The site on this DUF4440 domain-containing protein posed a mixed chemical problem. A binder had to cover exposed aromatic and aliphatic side chains while also accommodating the threonine hydroxyls and opposite charges among them.

Target sequence: METDNDKLQVLEVTRQLTLLLMIYKNVVEMNKILDPSFTLTHITGYVQSKEEWFSDIESERMKYYSCTEIKASVKIDGDKAIFVGQNLLDAQIWGTRNNWRLQQTMHLEKRNGKWIILKSVATTF

Starting nanobody (VHH): DVQLQESGGGLVQAGGSLRLSCAASGSIDSFPEIGWWRQAPGKEREFVARIVGGDDTRLADSVKGRFTISIDSAENTLALQMNRLKPEDTAVYYCFALADDVYWGQGTQVTVSS

Modelled complex:
Amino acid sequence: METDNDKLQVLEVTRQLTLLLMIYKNVVEMNKILDPSFTLTHITGYVQSKEEWFSDIESERMKYYSCTEIKASVKIDGDKAIFVGQNLLDAQIWGTRNNWRLQQTMHLEKRNGKWIILKSVATTF
Amino acid sequence: DVQLQESGGGLVQAGGSLRLSCAASGSIDSFPEIGWWRQAPGKEREFVARIVGGDDTRLADSVKGRFTISIDSAENTLALQMNRLKPEDTAVYYCFALADDVYWGQGTQVTVSS
Repeated sequence: METDNDKLQVLEVTRQLTLLLMIYKNVVEMNKILDPSFTLTHITGYVQSKEEWFSDIESERMKYYSCTEIKASVKIDGDKAIFVGQNLLDAQIWGTRNNWRLQQTMHLEKRNGKWIILKSVATTF
Repeated sequence: DVQLQESGGGLVQAGGSLRLSCAASGSIDSFPEIGWWRQAPGKEREFVARIVGGDDTRLADSVKGRFTISIDSAENTLALQMNRLKPEDTAVYYCFALADDVYWGQGTQVTVSS
């Protein structure tokens, strides 16, 4: 019961990030669901700070057009969670537009009844 | 498929300089991200420097002010100029490029002696 509700909440917040907020460049709302020290690890291994990522989004050095979810899974361990999503992401990344095949592994923590995303690690699938 | 080939590694005294080159099979100006990582024995790979979008450079704090990354479009090569080398810079240096996936070179050894 609580674990099933937690899985739905984790899916909701991760999908809000990838399927809505990133596409509409809504960094204000993104900041509300991301940890102050959030990092994004790109498939090259480069670790991007939240501030650098938001700057790239606002300048459109990273621009997201659509995201098609292929798979999603959630593992809950108390107030911690791991989300793994496989997506087809239509995005312009540092000058190149492609349909990127990305597996995003997100680590989350529940704080005051809300799930906050601590980091996202991208790999290819 | 992208092929990358590093050159320019070797043995150098502390305080010296080396210039690494990376030749690419495709047009080097076409990669959204290209750069250098390094790996010292027994350590994980460490970011060194990258160029994104052909003109935005970023260097790791540990090499800032000592290393310079550049593209030579005429020779179709990526370069890493390494100055004021320290023993801590000893590592295998890998060129990488982002295209449809991430591609890596074979690596070139840089050894900095005291």

All structures and outcomes here were predicted by computation, and none was measured. Numbering runs sequentially along each chain rather than by an antibody scheme, and every substitution was in the binder.

The first trial, P32->N/E33->V, changed CDR1, where P32 lay against target W94 and T96, and E33 touched W94 and hydrogen-bonded to target T44. Carrying both, the binder was predicted to attach far less firmly. No reliable pose emerged. Losing either the rigid proline or the hydrogen bond could have contributed.

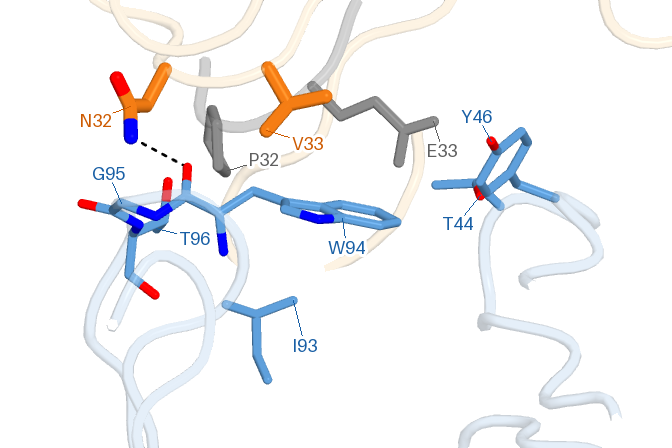
P32->N/E33->V near target T44, W94 and T96, with old side chains in gray, new ones in orange and target residues in blue. In every panel, a dashed line is a polar contact in that particular model; only those that persist from model to model count as bonds in the text.

R58->Y replaced a CDR2 arginine that hydrogen-bonded to target Y46 and formed a salt bridge with target E52. Predicted affinity was about unchanged, and the starting design was kept. The tyrosine only grazed target Y46, E52 and R61, so the arginine's bonds seemed dispensable, perhaps because binder R50 also paired with E52.

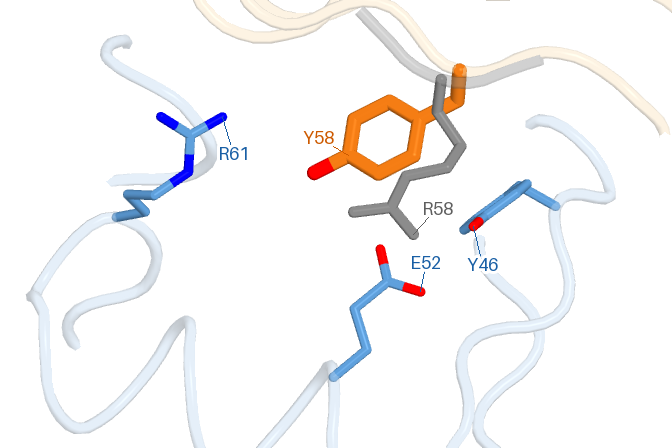
R58->Y with target Y46, E52 and R61.

D56->Y/L98->V altered a CDR2 aspartate paired with target R61 and a CDR3 leucine nestled against target I43, T44 and W94. The modelled interface was far worse than that of the best design so far. It had no dependable pose, and the loss of charge could not be separated from the shortening of the leucine.

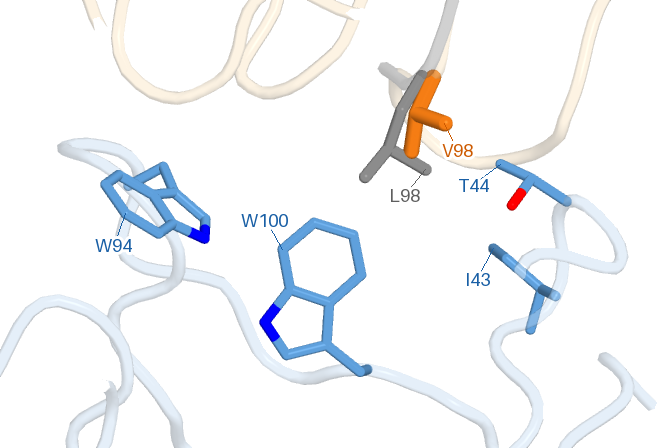
L98->V with target I43, T44, W94 and W100.

V102->A trimmed a CDR3 valine that touched target I43 and T44. With this substitution, the complex was expected to be much more stable, and it became the best design so far. Alanine kept only the T44 contact, while neighboring binder D101 gained a hydrogen bond to target T124. The smaller side chain probably let the loop settle better, outweighing a new approach of like charges between binder R58 and target R61.

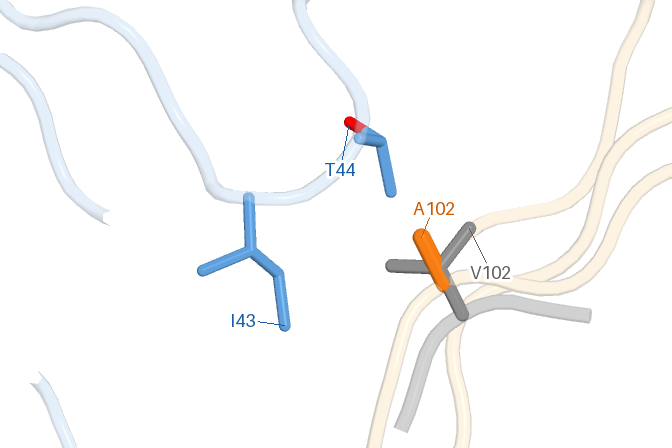
V102->A with target I43 and T44.

F96->Q exchanged a CDR3 ring resting on target T44 for an amide. The resulting binder was predicted to attach more firmly, and the substitution was carried forward. Glutamine still touched T44, and binder D55 gained a salt bridge with target R61, although binder E33 lost its hold on T44. A flexible polar side chain may have suited the threonine better than a bulky ring.

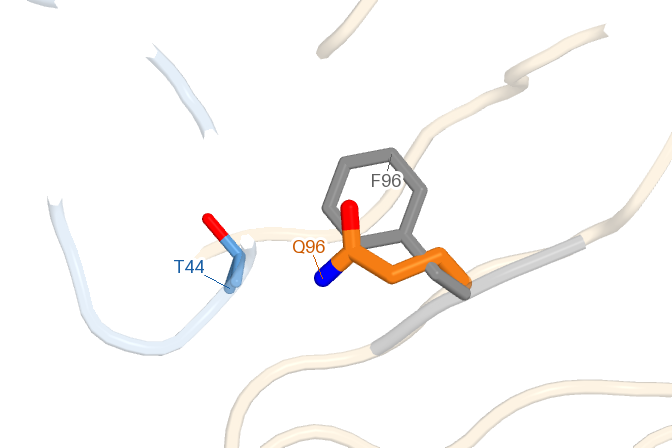
F96->Q with target T44.

S30->Y enlarged a CDR1 serine that only brushed target T96. Predicted affinity worsened, so serine stayed. The tyrosine was just as peripheral, and the contacts did not explain the decline.

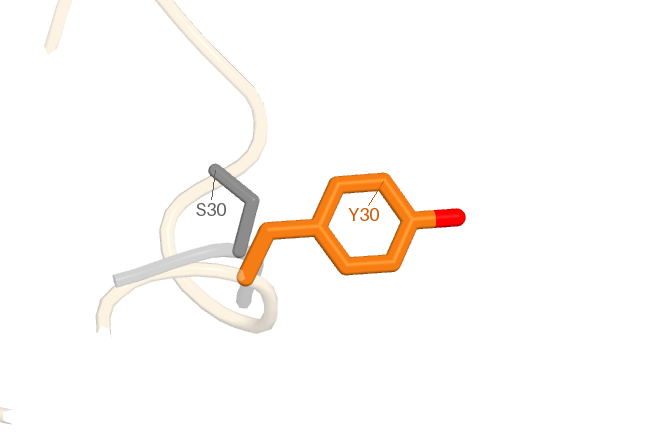
S30->Y, with no target residue close enough to draw.

L98->I swapped the leucine against target I43, T44 and W94 for its isomer. The modelled interface fell far below that of the best design so far. No convincing pose remained. Since size and hydrophobicity were preserved, shape was the likely cause: isoleucine branches next to the backbone, as did the valine tried earlier.

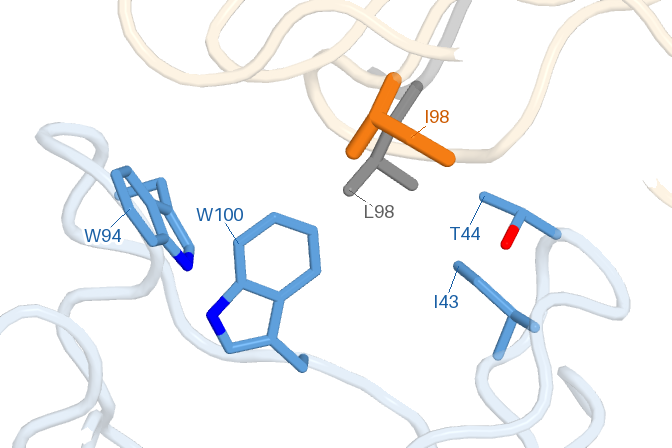
L98->I with target I43, T44, W94 and W100.

S30->N returned to the serine at the fringe of target T96. With asparagine there, the complex was expected to be about as stable as before, and the change was not kept. The contact remained marginal, as would suit a mostly solvent-facing position.

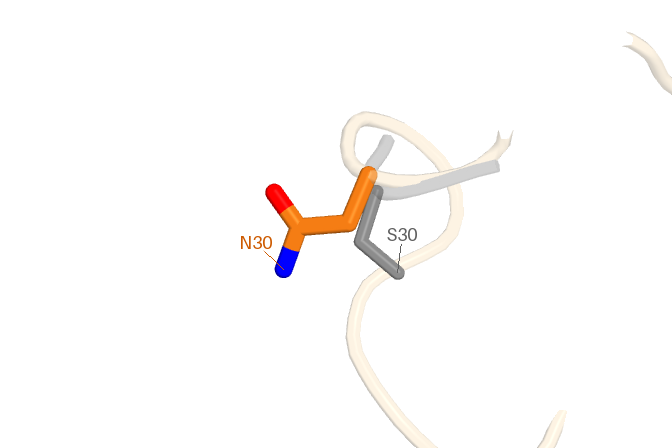
S30->N, with no target residue near enough to show.

V52->H/A102->F put rings in place of a CDR2 valine on target W94 and the alanine on target T44. Carrying the pair, the binder was predicted to attach much more weakly. It could not be placed with confidence. Crowding at 102 would fit the earlier gain from alanine, but the histidine could also have been responsible.

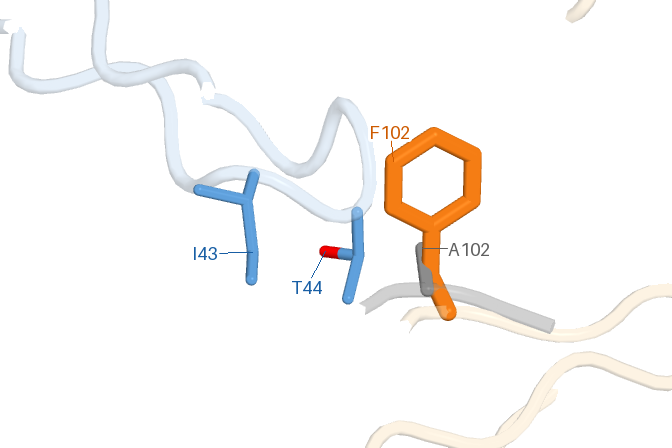
A102->F with target I43 and T44.

S30->N/D101->L combined the peripheral asparagine with replacement of the CDR3 aspartate that hydrogen-bonded to target T124. Predicted affinity declined, and the pair was dropped. Leucine touched T124 but could not hydrogen-bond to it, and binder D56 came near the like-charged target D56. Because S30->N alone had been neutral, D101->L was the probable cause.

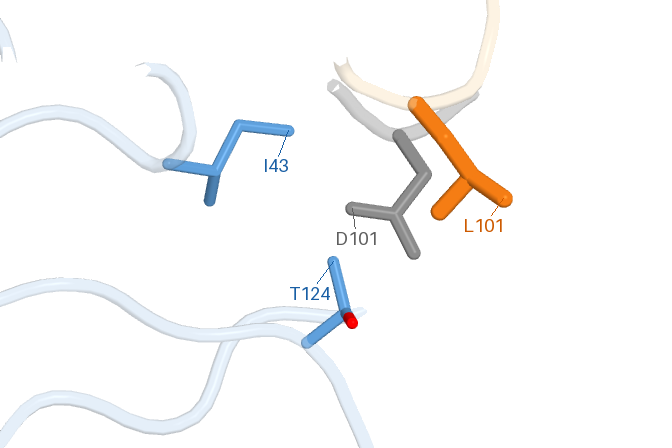
D101->L with target I43 and T124.

S30->K put a positive charge on the position skimming target T96. The modelled interface was roughly equal to that of the best design so far, which was retained. Lysine also made little contact and apparently found no charged partner.

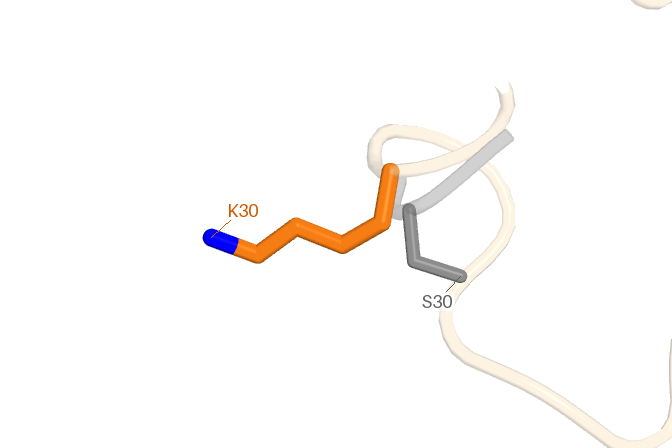
S30->K, with no target residue within drawing range.

E33->M/V52->L changed CDR1 and CDR2 residues that both leaned on target W94. With these substitutions, the complex was expected to be more stable, and it became the best design so far. Leucine stayed on W94, while methionine spanned target T44, Y46 and W94. Binder R50 and R58 gained hydrogen bonds to Y46, and binder Q96 gained one to the T44 backbone. R50 left W94, and R58 moved away from both its salt-bridge partner, target D56, and the like-charged R61. Fuller nonpolar cover of the aromatic rings plausibly helped, though neither substitution was tested alone.

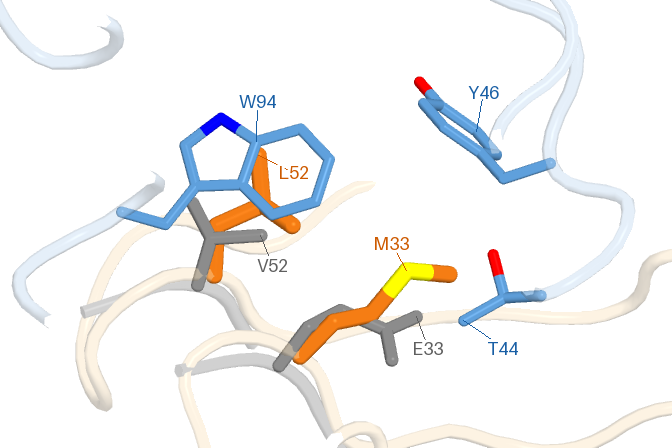
E33->M/V52->L with target T44, Y46 and W94.

D29->S removed a CDR1 charge that had no consistent contact with the target. The binder was predicted to attach about as firmly, and aspartate was kept. Serine likewise found no partner. The hydrogen bond from binder R58 to target Y46 disappeared, again suggesting that it mattered little.

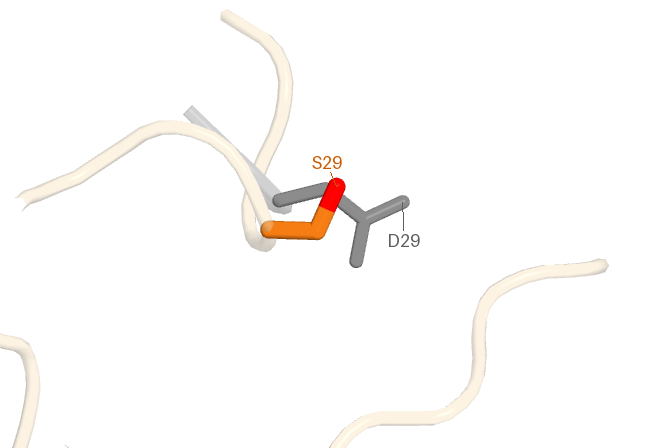
D29->S, with no target residue close enough to draw.

D100->F/A102->K changed a CDR3 aspartate that lightly touched target I43, N98, W100 and T124, along with the alanine on target T44. Predicted affinity fell sharply. No trustworthy pose was found. The pair added bulk and shifted the loop's charge, and either substitution might have disrupted the fit.

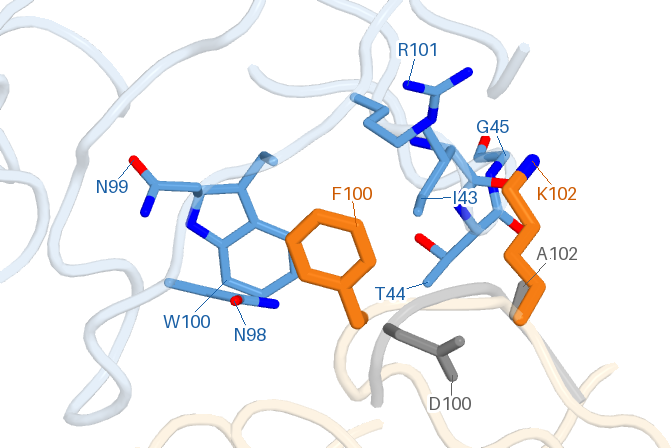
D100->F/A102->K laid onto the earlier design's pose, with target I43, T44, N98 and W100.

D56->Y/L98->F replaced the partner of target R61 and the leucine on target I43, T44 and W94 with aromatics. The modelled interface was far poorer than that of the best design so far. Its pose was unresolved. This agreed with a strict shape requirement at 98, but D56->Y was never tried alone and could have shared the blame.

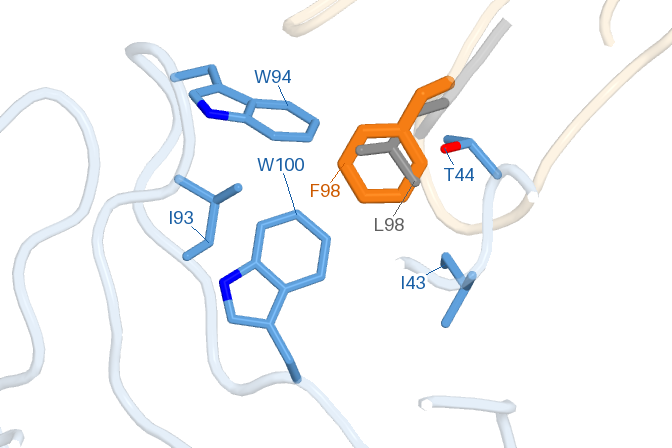
L98->F with target I43, T44, W94 and W100.

L52->P changed the CDR2 leucine resting on target W94. With proline there, the complex was expected to be much less stable, and leucine was retained. Proline still touched W94, and binder R50 and L98 gained contacts with target W94 and W100, respectively. However, binder P32 lost W94, M33 lost target Y46, and R50 lost its hydrogen bond to Y46. Proline's constrained backbone probably displaced the surrounding residues.

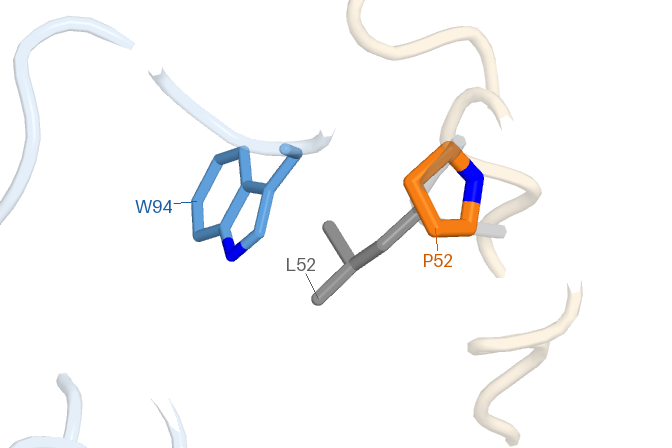
L52->P with target W94.

The best design overall carried E33->M/V52->L/F96->Q/V102->A. It had a confidently modelled interface and was predicted to bind far better than the starting nanobody.

Final sequence: DVQLQESGGGLVQAGGSLRLSCAASGSIDSFPMIGWWRQAPGKEREFVARILGGDDTRLADSVKGRFTISIDSAENTLALQMNRLKPEDTAVYYCQALADDAYWGQGTQVTVSS

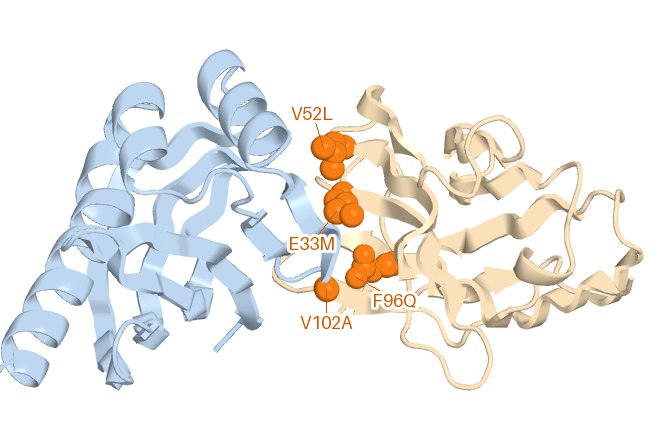
The final complex, with the target in pale blue, the binder in pale orange and side chains that differ from the start as orange spheres.

The predictions favored shape-matched nonpolar cover of target I43, T44, Y46 and W94. On the binder, that meant leucine at 98, methionine at 33 together with leucine at 52, and a small residue at 102. Binder P32 lay on W94 and T96, and framework W37 and F47 lay on Y46, though their individual contributions were not tested.

Around this core, the models favored glutamine at binder 96 beside target T44 and aspartate at 101 to hydrogen-bond with target T124. Binder R50 and D56 supplied complementary charges for target E52 and R61, while R58 appeared replaceable and positions 29 and 30 offered no gain. The predictions argued against branching next to the backbone at 98, proline at 52, leucine at 101 and tyrosine at 30 and, less certainly because they were tried only in pairs, against large side chains at 98 or 102.